Fitting a minibinder to a B3/B4 domain

A tryptophan, set in a loop beside an arginine, marks a lysine- and arginine-rich site on our target, a B3/B4 tRNA-binding domain-containing protein from Actinomycetes. Every structure and outcome here was predicted by computer, and none was tested at the bench.

The target sequence: MTIGSDILAPNPGMRILATAVRGIDNRTANPEIDALLAESWRAMGELAATYGSAQQHPLVAPWRDALRAMGGNGKKFPCAIESMVRRAFKSPEPVRLNPLTDFLHAMSLRHVVPLGAFDSAETGDGQIDLRRTRDGDTFRALDADEAVPVEPGEVAYAWQEHVLTRHFVWRQAARALIEPRTTDAVIVVELLPQLDEAATEAFAGDLAEGLAKHFGDAATPRILGADDTTVELGR

The starting binder, 84 residues long: MDFEITYDPKTHTLYMNDIEITSFEVFQDLLDELSGGDDDDPDIEDFMMDMNDIIDLLEEGAYDAAEEEAEDLNQKIAEYKESQ

Backbone model:
Amino acid sequence: MTIGSDILAPNPGMRILATAVRGIDNRTANPEIDALLAESWRAMGELAATYGSAQQHPLVAPWRDALRAMGGNGKKFPCAIESMVRRAFKSPEPVRLNPLTDFLHAMSLRHVVPLGAFDSAETGDGQIDLRRTRDGDTFRALDADEAVPVEPGEVAYAWQEHVLTRHFVWRQAARALIEPRTTDAVIVVELLPQLDEAATEAFAGDLAEGLAKHFGDAATPRILGADDTTVELGR
Amino acid sequence: MDFEITYDPKTHTLYMNDIEITSFEVFQDLLDELSGGDDDDPDIEDFMMDMNDIIDLLEEGAYDAAEEEAEDLNQKIAEYKESQ
């Protein structure tokens, strides 16, 4: 995984946490993950009375300024964590998809960070770039039959010309979507400096422990920043 | 324009003013007509966020929830129009 040289500069202190899982069982129902997702959803939903809206949550609010600094528009294309917190405020029941996705959604809500995951088989064995989009880049939405051109200048995760996310952290492509058949995945987390060092360490530890417990073979999480923009996740 | 949202439960398709909402960008264009392009209108922002939620639910196969939220969004737009 590689971060383009100009990507983090607009947001000093922004970092990317990256990790991976290999040889997982993503088909078998996991009651512990089901309970974890339900609890994280319920706990976030109880904060609706405190904050009133998702964008008033202190770990959600900074994302609109961060996106604007990168040339994005978080009012039109909100960070995935804003969208998930909003849904948790509206409804007590999460949608359940597959064990890995459900676990990552639970971690996302518990720690109030956006997470993405990409099937390694559809990304040249996890060869993902975080970069700006350019001429020739394409994106296929989850419910679309065909990929369409993407305008240059968005920040996105990409493999070759295949855009994996639109507007940085807004929506994921059908390519590399985590499915029950997935056995290997790259996991990425976008960390703002407003998540302090103690909270970052707690999150990274919780994520690593949960991945090892429920999925077995997981890479040690690596944190990328302005001075360390490339990682080989091993294996 | 009526700015009425309808949901077809047979095809899981959303329409506004009989225009199929084939992408989030189509919905944004329709909202620009409703608002006169006011990016700072908190009601318009709420409608965009509701549509994001509905599209997410459709992609996840949560069709009953998507229909319920589409009905709620339609009601919000109707109330917005009456307040203008």

The binder's second helix faced the target's R64, R86, R87, K90 and R171 with acidic side chains, while its first helix lay against the target's K76, F77 and that tryptophan, W170. Each trial altered the best design so far, initially this one.

We begin with I55Q+E60D, in the binder's second helix. I55 had rested on the target's R171, while E60 paired with R87 and lay against V95 and L97. With these substitutions, predicted binding went down. D60 kept those partners, but Q55 only grazed R171, and the binder's F24 lost the target's F77. A polar amide may suit arginine's hydrocarbon stem less well than isoleucine, though either change could be responsible.

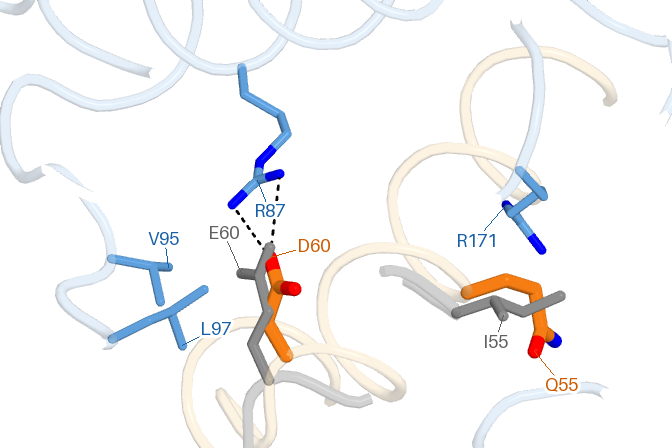
I55Q+E60D near the target's R171, R87, V95 and L97, with old side chains gray, new ones orange and target residues blue. In every panel, a dashed line is a polar contact in that particular model; the discussion ignores those that don't recur across predictions.

Next came E45D, shortening a second-helix glutamate that formed a salt bridge with the target's R64. With it in place, the modelled binder appeared to underperform the starting design. D45 paired with the target's K75 instead. The charge was the same, so reaching R64 probably required glutamate's extra carbon.

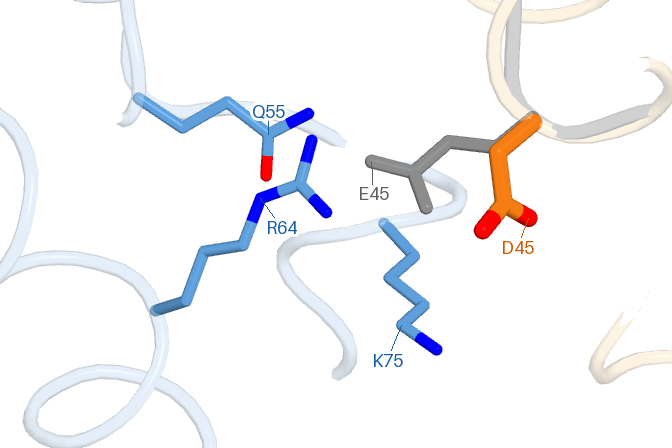
E45D with the target's Q55, R64 and K75.

M48I+E59Q also changed the second helix. M48 had leaned on the target's K76; E59 touched L142 and bridged to R171, but sat near the negative D143. The pair was predicted to improve binding, and it was carried forward. I48 still met K76, and Q59 kept L142 while shedding both the bridge and the repulsion. The binder's Q28 and N52 gained hydrogen bonds to the target's K76 backbone and S83, respectively. Relief near D143 is a plausible explanation, although neither substitution was tried alone.

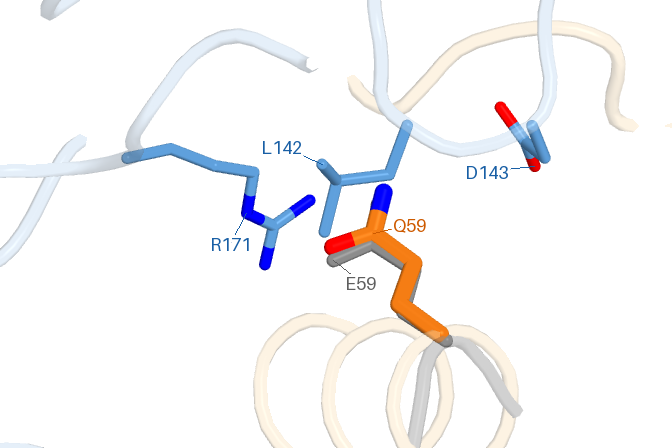
E59Q with the target's L142, D143 and R171.

In F24S+D39L, the binder's first-helix F24 had nestled against the target's F77 and W170, and its loop residue D39 skimmed K75 and K76. When these were made, the binder was predicted to bind worse. S24 retained only W170, L39 brushed K76, and the binder's N52 lost hydrogen bonds to S83, W170 and R171. Removing the ring may have unsettled this whole patch.

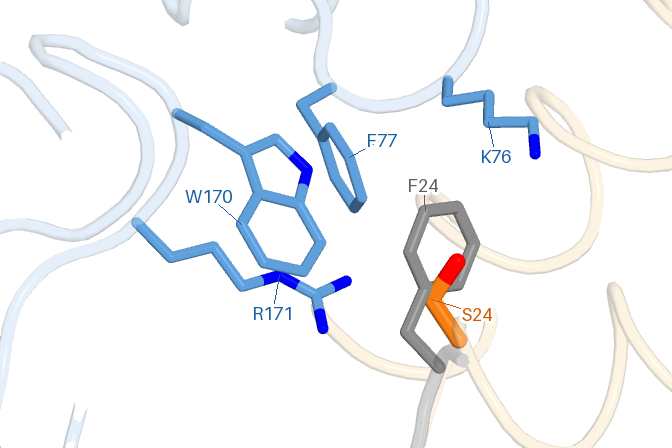
F24S with the target's K76, F77, W170 and R171.

D53E lengthened a second-helix aspartate that bridged to the target's R86 and K90 and touched R87. After it, computed affinity was about level with the best design so far, which stayed in place. E53 lost R86 but kept its bridge to K90 and lay against both K90 and R87. This basic cluster seemed to accept either acid.

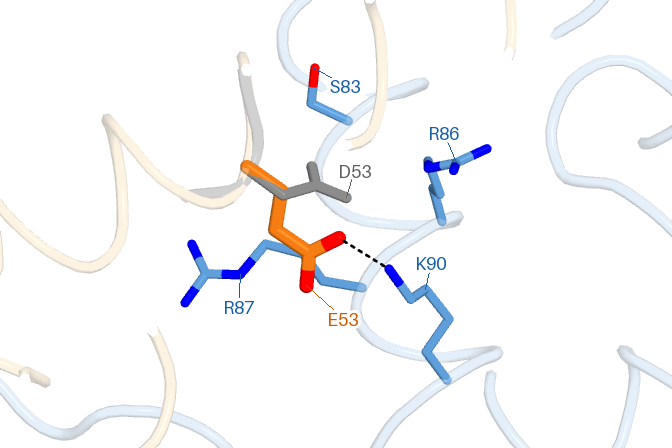
D53E with the target's R86, R87 and K90.

Then came D40Y+I48V. The binder's loop residue D40 had paired with the target's K75, and I48 rested on K76. With both changes, predicted binding fell. Y40 scarcely reached K75, and V48 only skimmed the two lysines. Tyrosine lacks the charge and valine is a carbon smaller, so either loss could have mattered.

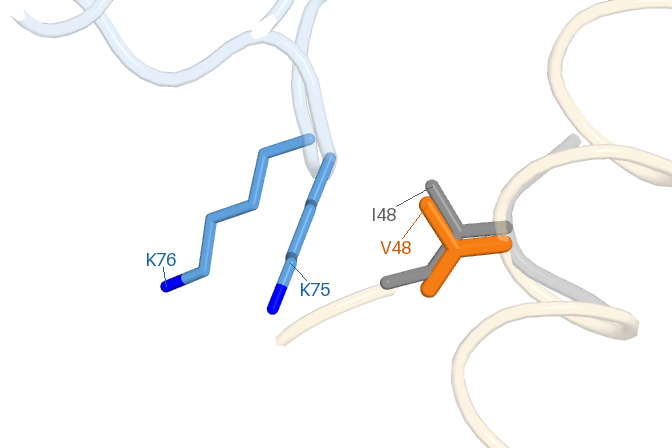
I48V with the target's K75 and K76.

E25D shortened a first-helix glutamate that had a salt bridge to the target's R166. With it in place, the binder appeared weaker in the prediction than the best design so far. D25 made no lasting target contact, and the binder's N52 lost its bond to S83. As at position 45, reach seemed to matter along with charge.

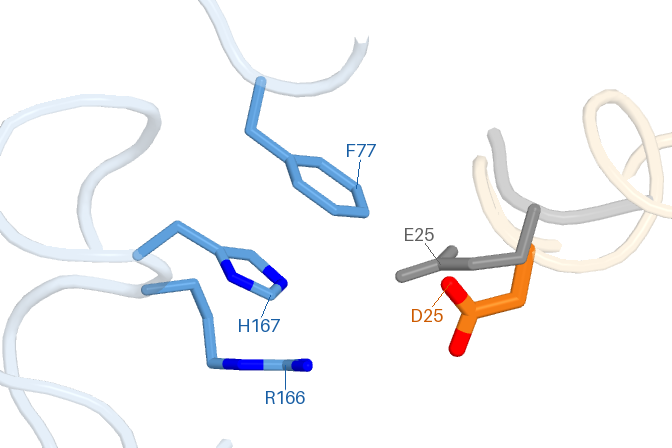
E25D with the target's F77, R166 and H167.

E25K+D53Y replaced that same partner of the target's R166, along with the aspartate bridging to R86 and K90. The pair was predicted to weaken binding greatly. K25 found no stable partner, and Y53 lay against R87 and K90 without any salt bridge. New contacts from the binder's E45 to K75 and M49 to S83 evidently did not compensate. Giving up acids on so positive a surface was the likely cost.

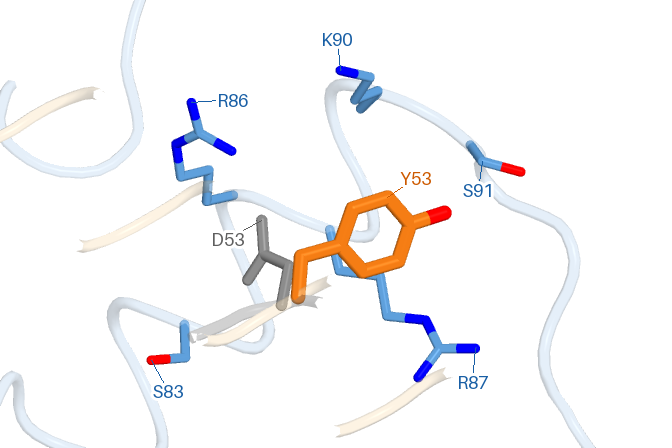
D53Y with the target's R86, R87 and K90.

L34V trimmed a first-helix leucine that had no consistent contact with the target. Once it was made, the binder was predicted to bind better, and this became the best design so far. V34 also stayed clear of the target, and the binder's I48 actually lost its packing on K76. The contacts do not explain the gain.

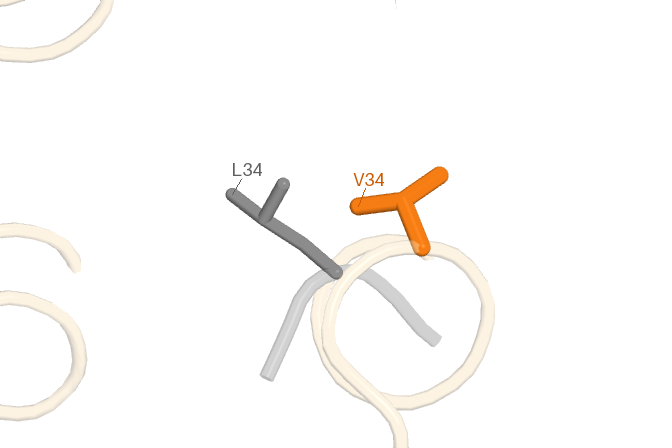
L34V, with no target residue close enough to be drawn.

In E25D+D56R, the binder's E25 now rested on the target's F77, and D56, in the second helix, paired with R171. After these substitutions, the model showed a large loss in affinity. D25 hardly reached F77, R56 brought positive charge close to R87, and the binder's N52 lost bonds to S83 and the R171 backbone. E25D had already been unfavorable alone, and trading attraction for repulsion probably deepened the loss.

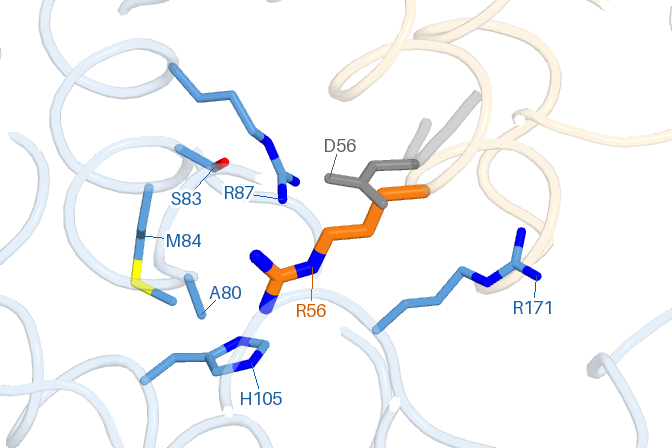
D56R with the target's S83, R87 and R171.

A62F enlarged a binder loop residue that had only brushed the target's V95. With this change, predicted binding declined. Yet F62 settled against V95 and L97, and the binder's Q59 gained contact with D143. The added contacts leave the result unexplained; perhaps the loop accommodated a bulky ring poorly.

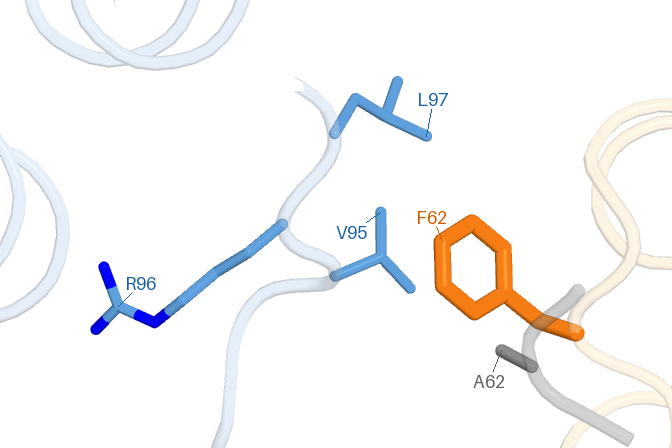
A62F with the target's V95, R96 and L97.

F24H+Q28L changed the first helix, where F24 lay on the target's F77 and W170, and Q28 touched K76 and hydrogen-bonded to its backbone. With both in place, the modelled binder appeared to outbind the best design so far, and it took over. H24 kept both aromatic partners and supplied the bond to the K76 backbone, while L28 covered K76 and F77. The binder's I48 also regained K76. Histidine, unlike the earlier serine, offers a ring as well as a polar group, which may have freed position 28 for hydrophobic packing. The credit belongs to the pair.

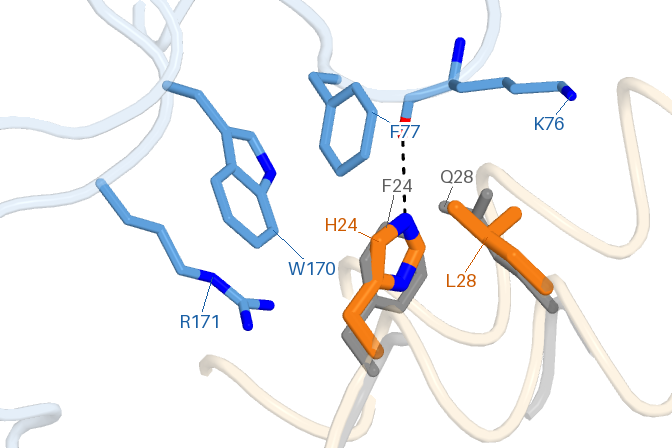
F24H+Q28L with the target's K76, F77 and W170.

L28S+E45D replaced that leucine on the target's K76 and F77, together with the glutamate bridging to R64 and touching K75. The combination was predicted to weaken binding sharply. S28 had no lasting contact, D45 again paired with K75 rather than R64, and the binder's E25 lost its bridge to R166. Stripping the hydrophobic contact probably compounded the known cost of E45D.

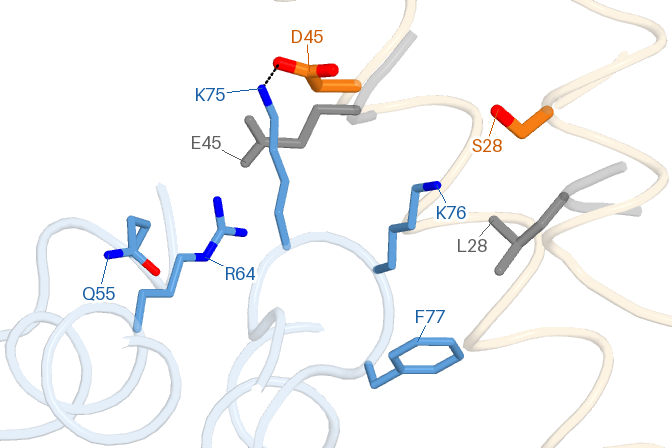
L28S+E45D with the target's R64, K75, K76 and F77.

E45F+E69P involved the same partner of the target's R64 and a third-helix glutamate paired with K90. When these were made, the binder was predicted to bind far worse. F45 merely leaned on K75, P69 had no steady partner, and the binder's own K76 came near the target's similarly charged R86. The missing salt bridges could explain this, and proline may also have distorted its helix.

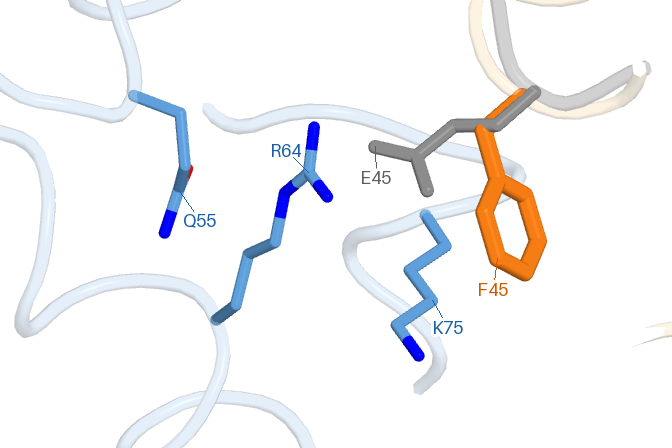
E45F with the target's Q55, R64 and K75.

In E25K+E60L, the binder's E25 had bridged to the target's R166 and rested on F77 and W170, while E60 bridged to R87 and touched V95 and L97. After the pair, computed affinity fell below that of the best design so far. K25 again found no partner, and L60 kept the hydrophobic contacts but lost R87. Glutamate probably suited both places because its stem can pack while its tip pairs with arginine.

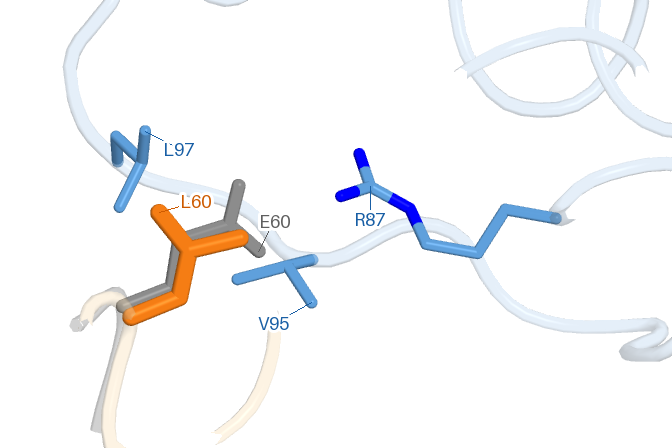
E60L with the target's R87, V95 and L97.

The best design overall therefore carried F24H+Q28L+L34V+M48I+E59Q. It was predicted to bind far better than the start, with a confidently modelled interface.

Its sequence: MDFEITYDPKTHTLYMNDIEITSHEVFLDLLDEVSGGDDDDPDIEDFIMDMNDIIDLLQEGAYDAAEEEAEDLNQKIAEYKESQ

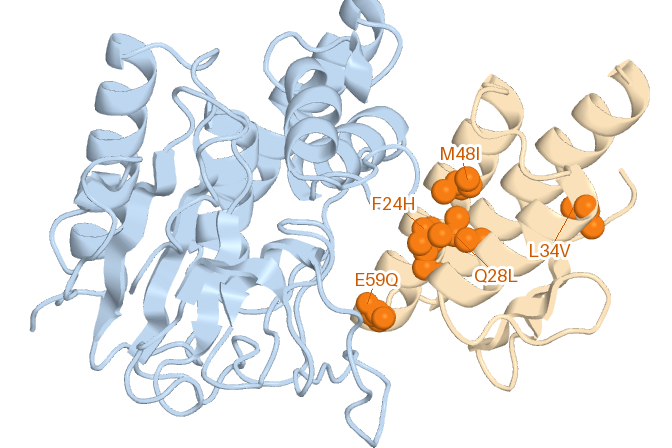
The final complex, with the target pale blue, the binder pale orange and side chains that differ from the start as orange spheres.

So what does this target want? The predictions favor an acidic binder face. Glutamates at 25 and 45 reached the target's R166 and R64, where aspartate fell short. The binder's D40 met K75, D56 met R171, E60 met R87, and D46, D50, D53 and E69 served R86 and K90, with glutamate also tolerated at 53. Position 59, beside the target's D143, was the exception, carrying neutral glutamine.

Around the target's K76, F77 and W170, the predictions favor a ring at binder position 24, best seen as histidine paired with leucine at 28, and isoleucine at 48. The binder's M49, N52 and I55 completed the interface, with N52 hydrogen-bonding to S83, W170 and R171, and valine was favored away from it at 34. Though much of the evidence came from paired substitutions, the predictions argue against positive charges facing this site, replacing its partner acids with hydrophobic residues, shrinking the side chains at 24, 28 and 48, a bulky ring at 62, and proline in the third helix.